Side-chain swaps in a minibinder against an RNA-binding protein

The target was an RNA-binding protein from Actinomycetota.

Target sequence: MPGYLWDGAPGRKQMCEAIVYVVKDGARQRLMDNVVTIRPEGDGLLLTDLFGEQKLITASVETIDLMNHEILLK

Starting binder: SSITVEEAVEEVIENLEEEGREELKEDVKEAGAEIKEAAKENGISESEAAEIIQAANEAGSVALLIAAALYLKKKK

Predicted starting complex, target first:
């Protein structure tokens, strides 16, 4: 059950991955969940998630929301 | 409160090691170096740069730390 979180021992600090959004046509779109790293690649950014999946997006960091663990690209 | 960028990066690395995420160490070192350089270029003190790294460390996210580095590089 999700309520007990079998990992049950979050320790002293839990890792929090980021959610990355991109602005397209003036609207925010959810691009990728569970993002762990962001690397410059060519004219864009290579995003890597917790599972090793990658997306390449031609965009720049526009804003960062530390409270919600969100990164907005544009 | 007045620590160097290198000390702040080491704190992130220690947290990564405690969580078994040592594979992220090089990404953290690179982001820290980029924050230090970008801060210098923007007239931000080293202690302020270290505070940015500490804030990302408190959030517990390497992605946010890297995003901060990238954001600062574009601020000029």
């Amino acid at each position: 059950m999700p309520g007990y979180l079998w990992d049950g021992a979050p320790g002293r600090k839990q890792m929090c991955e980021a959610i990355v959004y991109v602005v397209k046509d003036g609207a925010r779109q959810r691009l990728m969940d569970n993002v762990v790293t962001i690397r410059p690649e060519g004219d864009g950014l290579l995003l890597t998630d917790l599972f090793g999946e990658q997306k390449l997006i031609t965009a720049s960091v526009e804003t960062i929301d530390l409270m919600n663990h969100e990164i907005l690209l544009k | 409160s007045s620590i160097t960028v290198e000390e702040a990066v080491e704190e992130v690395i220690e947290n990564l090691e405690e969580e078994g995420r040592e594979e992220l160490k090089e990404d953290v070192k690179e982001a820290g170096a980029e924050i230090k350089e970008a801060a210098k270029e923007n007239g931000i003190s080293e202690s302020e740069a270290a505070e940015i790294i500490q804030a990302a460390n408190e959030a517990g996210s390497v992605a946010l730390l890297i995003a901060a580095a990238l954001y600062l590089k574009k601020k000029k």

All structures and binding outcomes described here were predicted computationally, not measured.

The first mutant, I66Q in binder helix 4, improved predicted binding over the starting design. Ile66 had rested against target Thr37 and Ile38. Glutamine kept both contacts and added a hydrogen bond to the Ile38 backbone, probably satisfying a polar group on that strand as isoleucine could not. This mutant became the incumbent.

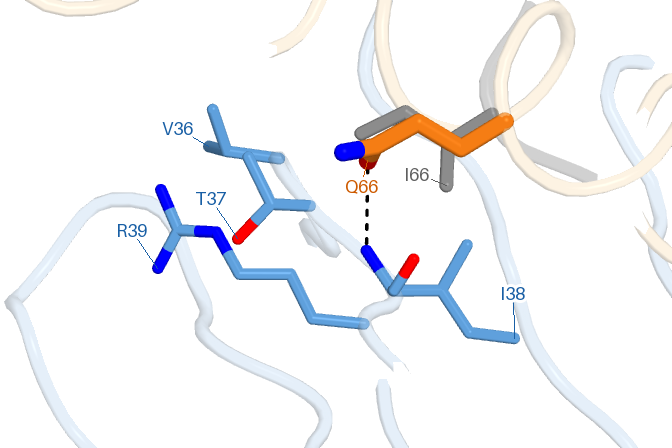
I66Q near target Thr37 and Ile38, with the old side chain gray, the new one orange and target residues blue. Here and below, any dashes link polar atoms that lie close in one sampled model; the text counts only contacts that most of the models share.

After E19D in helix 1, modelled binding moved neither up nor down. Glu19 had lain against target Lys13 and Met15, whereas the shorter aspartate formed a salt bridge with Arg12. The trade appeared even, and the incumbent stayed.

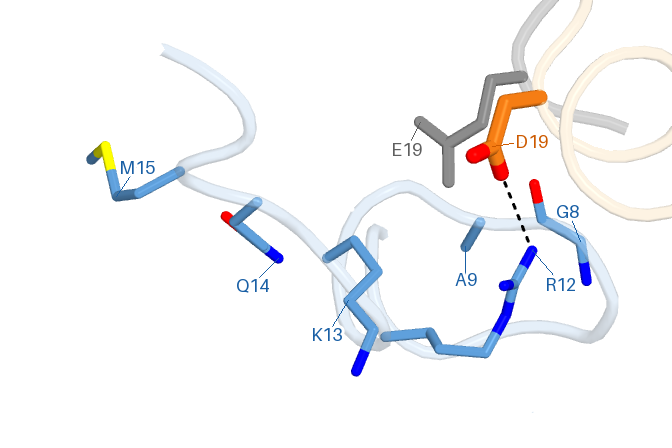
E19D near target Arg12, Lys13 and Met15.

The A63K mutant, in helix 4, showed far poorer predicted binding. Ala63 had nestled against target Val35, Val36 and Thr37, its backbone hydrogen-bonded to that of Val36. The mutant could not be placed reliably, but so close an approach probably left no room for a long, charged side chain.

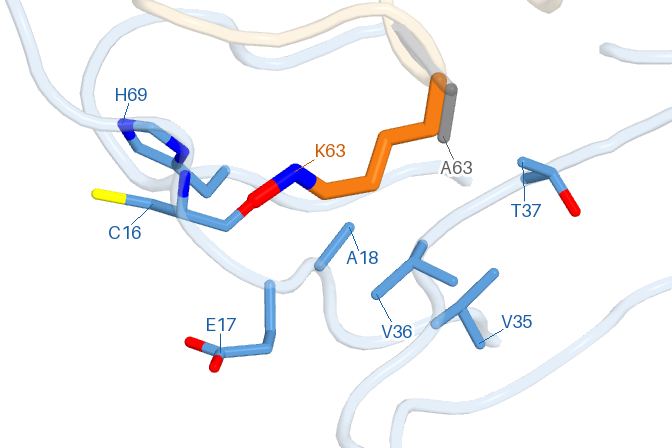
A63K near target Val35, Val36 and Thr37.

The prediction placed Y71W, in helix 4, level with the incumbent. Tyr71 had contacted target Val61 and Glu62. Tryptophan kept Val61, reached Ile64 and hydrogen-bonded to the Glu62 backbone, but the larger ring brought no net advantage.

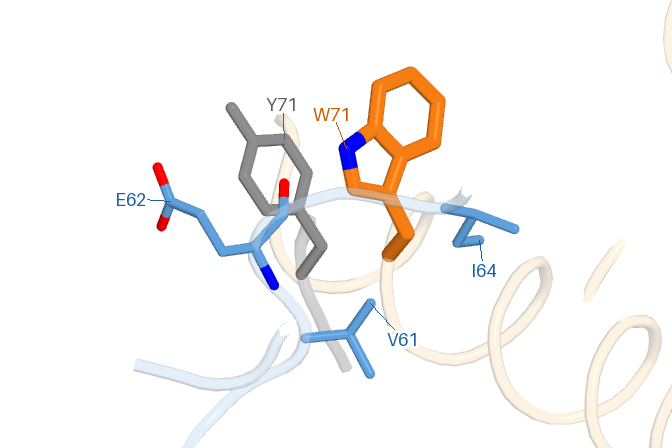
Y71W near target Val61, Glu62 and Ile64.

D27Y, in helix 2, did essentially nothing to predicted binding. Asp27 had formed a salt bridge with target Arg39, while tyrosine lay against Thr37 and Arg39. Packing by the ring apparently made up for the lost charge pair.

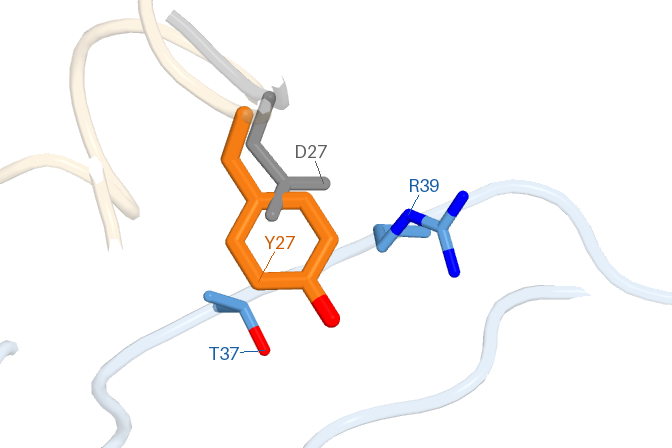
D27Y near target Thr37 and Arg39.

Per the model, binding moved downward after V62L in helix 4. Val62 had only grazed target Val36 and Thr37. Leucine pressed against Trp6 and Thr37, but binder Leu24 lost target Val36, and binder Ala59 lost its backbone hydrogen bond to target His69. The extra bulk may have shifted the binder away from those contacts.

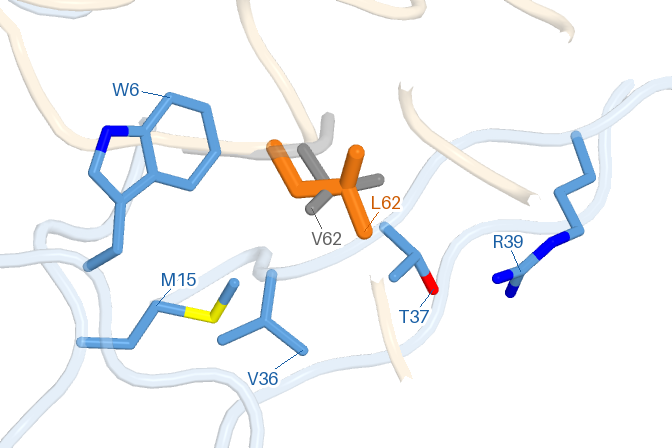
V62L near target Trp6, Val36 and Thr37.

The D27H mutant showed unchanged binding in the prediction. Histidine gave up the salt bridge with target Arg39 and leaned on Thr37, again suggesting that the charge pair was dispensable.

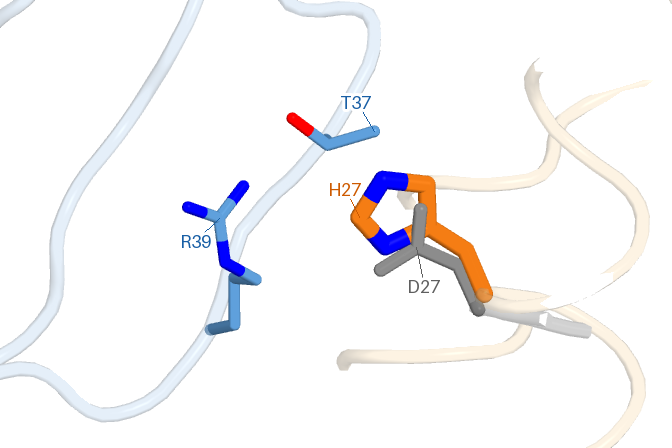
D27H near target Thr37 and Arg39.

Modelling placed A56I/Q66Y/Y71F far below the incumbent. Ala56, in helix 3, had brushed target Leu66, Gln66 had bonded to the Ile38 backbone, and Tyr71 had covered Val61 and Glu62. No dependable arrangement of the complex emerged, so the contacts could not show which swap was responsible.

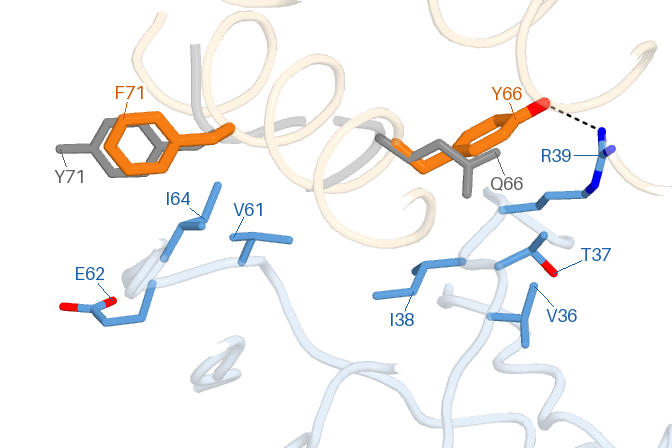
Q66Y/Y71F near target Thr37, Ile38, Val61 and Glu62.

A63K/Q66Y/A67L, all in helix 4, sharply reduced predicted binding and left the binder's placement uncertain. Ala63 and Gln66 had held the target strand from Val35 to Ile38, while Ala67 had fitted against target Val61, Ile64 and Ile71. Crowding was plausible, but A63K had been very damaging alone, so the other swaps could not be judged.

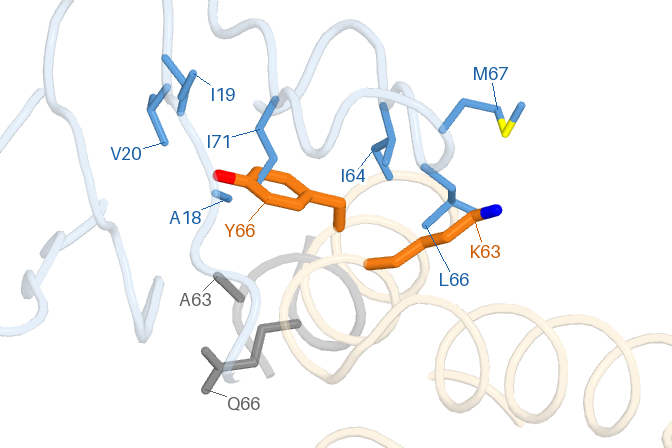
A63K/Q66Y, with the mutant laid onto the earlier design's pose and target Ala18, Ile64, Leu66 and Ile71 drawn.

With L64V in helix 4, computed binding neither rose nor fell. Leu64 had touched target Leu66, His69 and Ile71, and the shorter valine retained only Ile71. Leucine's full reach therefore seemed unnecessary.

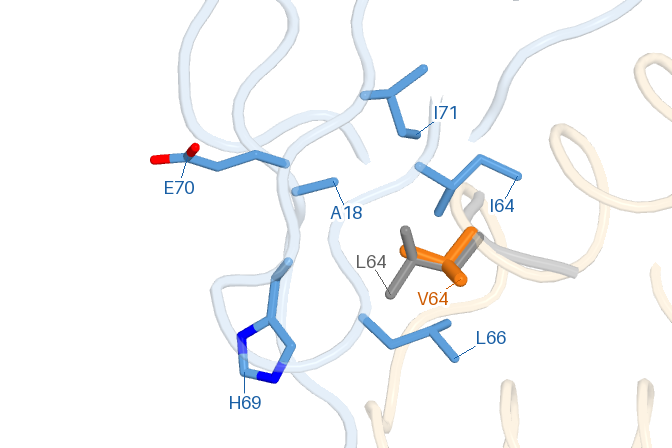
L64V near target Leu66, His69 and Ile71.

The A59N mutant, in helix 3, showed poorer predicted binding. Ala59 had hydrogen-bonded to target His69 through its backbone, whereas asparagine bonded and packed there through its side chain. Binder Leu64 gained target Ala18 while binder Leu70 lost target Ile38, hinting that accommodating the larger residue shifted helix 4.

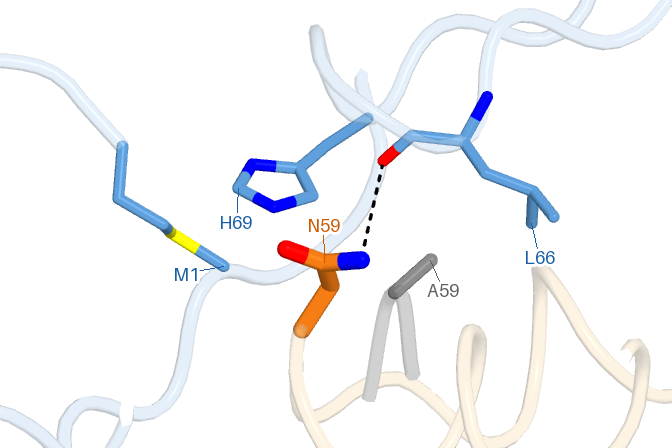
A59N near target Leu66 and His69.

The calculation put Q66E below the incumbent. Glutamate kept the contact with target Thr37 and a hydrogen bond to the Ile38 backbone, but neither it nor binder Leu70 packed against Ile38. Since glutamate and glutamine are similar in shape, the likely cost was drawing a charged group out of water.

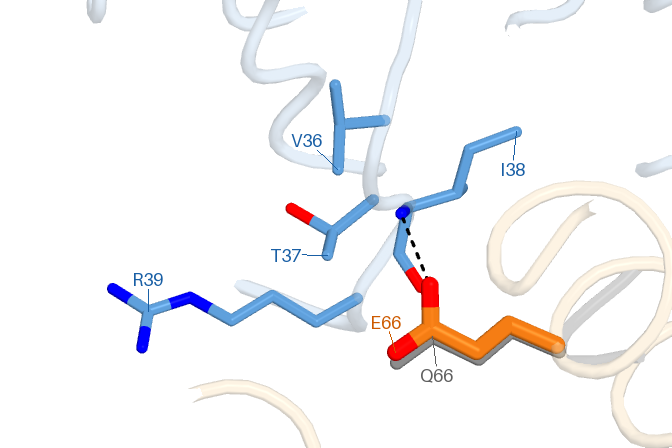
Q66E near target Thr37, Ile38 and Arg39.

Y71K made essentially no difference to modelled binding. Where tyrosine had met target Val61 and Glu62, lysine lay against Val61 and Ile64. Its hydrocarbon stem apparently served as well as a ring.

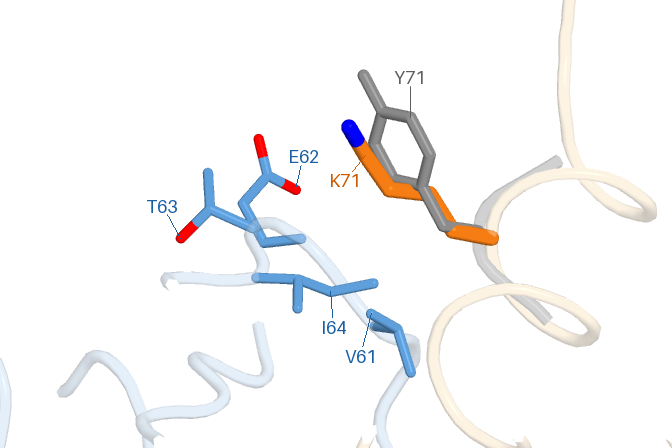
Y71K near target Val61, Glu62 and Ile64.

Per the model, binding fell steeply after E18Y/A59F/S61M. Position 18, in helix 1, stayed peripheral, skimming target Arg12 instead of Lys13. Phe59 lay against target Leu66 and His69 without alanine's backbone hydrogen bond. In the binder's loop, Met61 exchanged serine's hydrogen bond to the target Cys16 backbone for packing against Cys16, Glu17, Ala18 and His69. Binder Leu64 and Leu70 also lost target His69 and Ile38, respectively. Replacing hydrogen bonds with bulk may have hurt, though no swap was isolated.

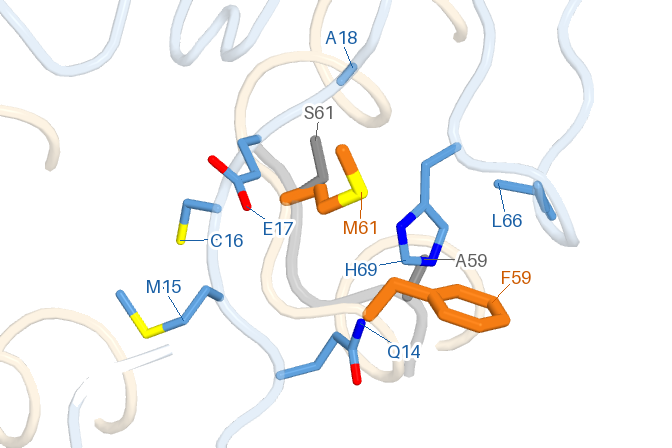
A59F/S61M near target Cys16, Glu17, Ala18, Leu66 and His69.

The L64Y mutant showed no change in predicted binding. Tyrosine kept leucine's partners, added target Ala18 and hydrogen-bonded to the Cys16 backbone. Binder Ala59 gained target Leu66, and binder Ser61 bonded to the backbones of target Val35 and Val36. Against this, binder Leu24 left target Val36, and binder Ala59 and Gly60 lost their backbone hydrogen bonds to target His69 and Cys16, respectively. Gains and losses seemed to cancel.

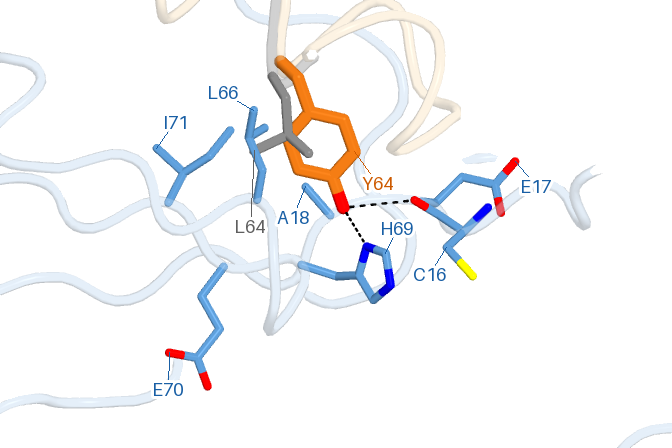
L64Y near target Cys16, Ala18, Leu66, His69 and Ile71.

Modelling ranked R21K, in a binder loop, alongside the incumbent. Arg21 had made only glancing contact with target Met15 and Val36. Lysine preserved the charge and settled against Met15, apparently too modest a change to matter.

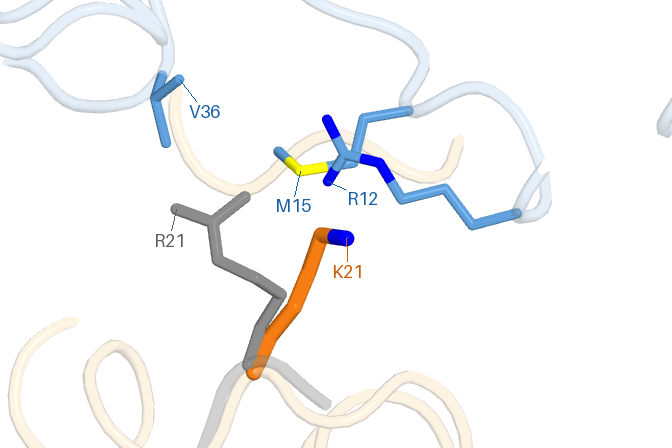
R21K near target Met15 and Val36.

V12F/E58D/Y71W improved predicted binding and became the incumbent. Position 12, in helix 1, had no steady target contact before or after, and position 58, in helix 3, went from none to grazing target Lys13. Trp71 again lay against target Val61 and Ile64 and bonded to the Glu62 backbone, while binder Leu70 lost target Ile38 and Pro40. Because Y71W alone had been neutral, the gain presumably involved one or both of the other swaps, but the contacts did not explain it.

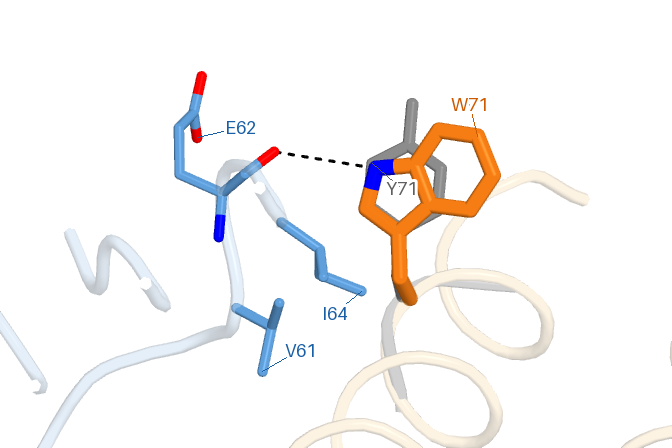
Y71W near target Val61, Glu62 and Ile64.

The best design thus carried V12F/E58D/I66Q/Y71W. Its predicted binding was far better than that of the start, and its interface was modelled with confidence.

Final binder: SSITVEEAVEEFIENLEEEGREELKEDVKEAGAEIKEAAKENGISESEAAEIIQAANDAGSVALLQAAALWLKKKK

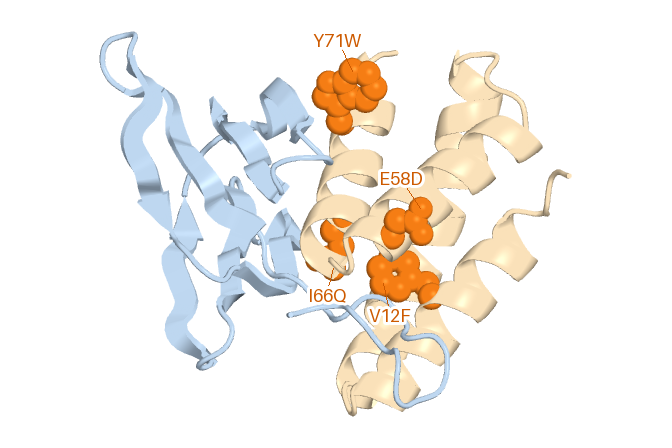
The final complex, with the target pale blue, the binder pale orange and side chains that differ from the start as orange spheres.

The predictions favored a binder that laid helix 4 against the target's strands, combining hydrophobic packing with hydrogen bonds to the target backbone. At the center, binder Ala63 sat against target Val35 and Val36, and binder Ala67 against Val61, Ile64 and Ile71. Small side chains seemed suited to both sites, although Ala67 was never changed alone. Position 66 did best with neutral, polar glutamine, which outperformed both isoleucine and glutamate.

Around this center, binder position 64 accepted leucine, valine or tyrosine against target Ile71, and position 71 accepted a ring or a long aliphatic stem against target Val61. In the final complex, binder Leu70 and Lys74 also engaged target Val61, with Lys74 salt-bridged to Glu62. Binder Leu16 and Leu24 covered target Met15 and Val36, respectively, and binder Gly60 paired its backbone with that of target Cys16. Binder positions 19, 21 and 27 tolerated every swap tried.

The predictions argued against lysine at binder position 63, a negative charge at 66, and larger side chains at 59 and 62. Tyrosine at 66 and methionine at 61 remained suspect, having appeared only in combinations that fared far worse. Added contacts were no guarantee of better predicted binding, particularly when they displaced existing backbone hydrogen bonds.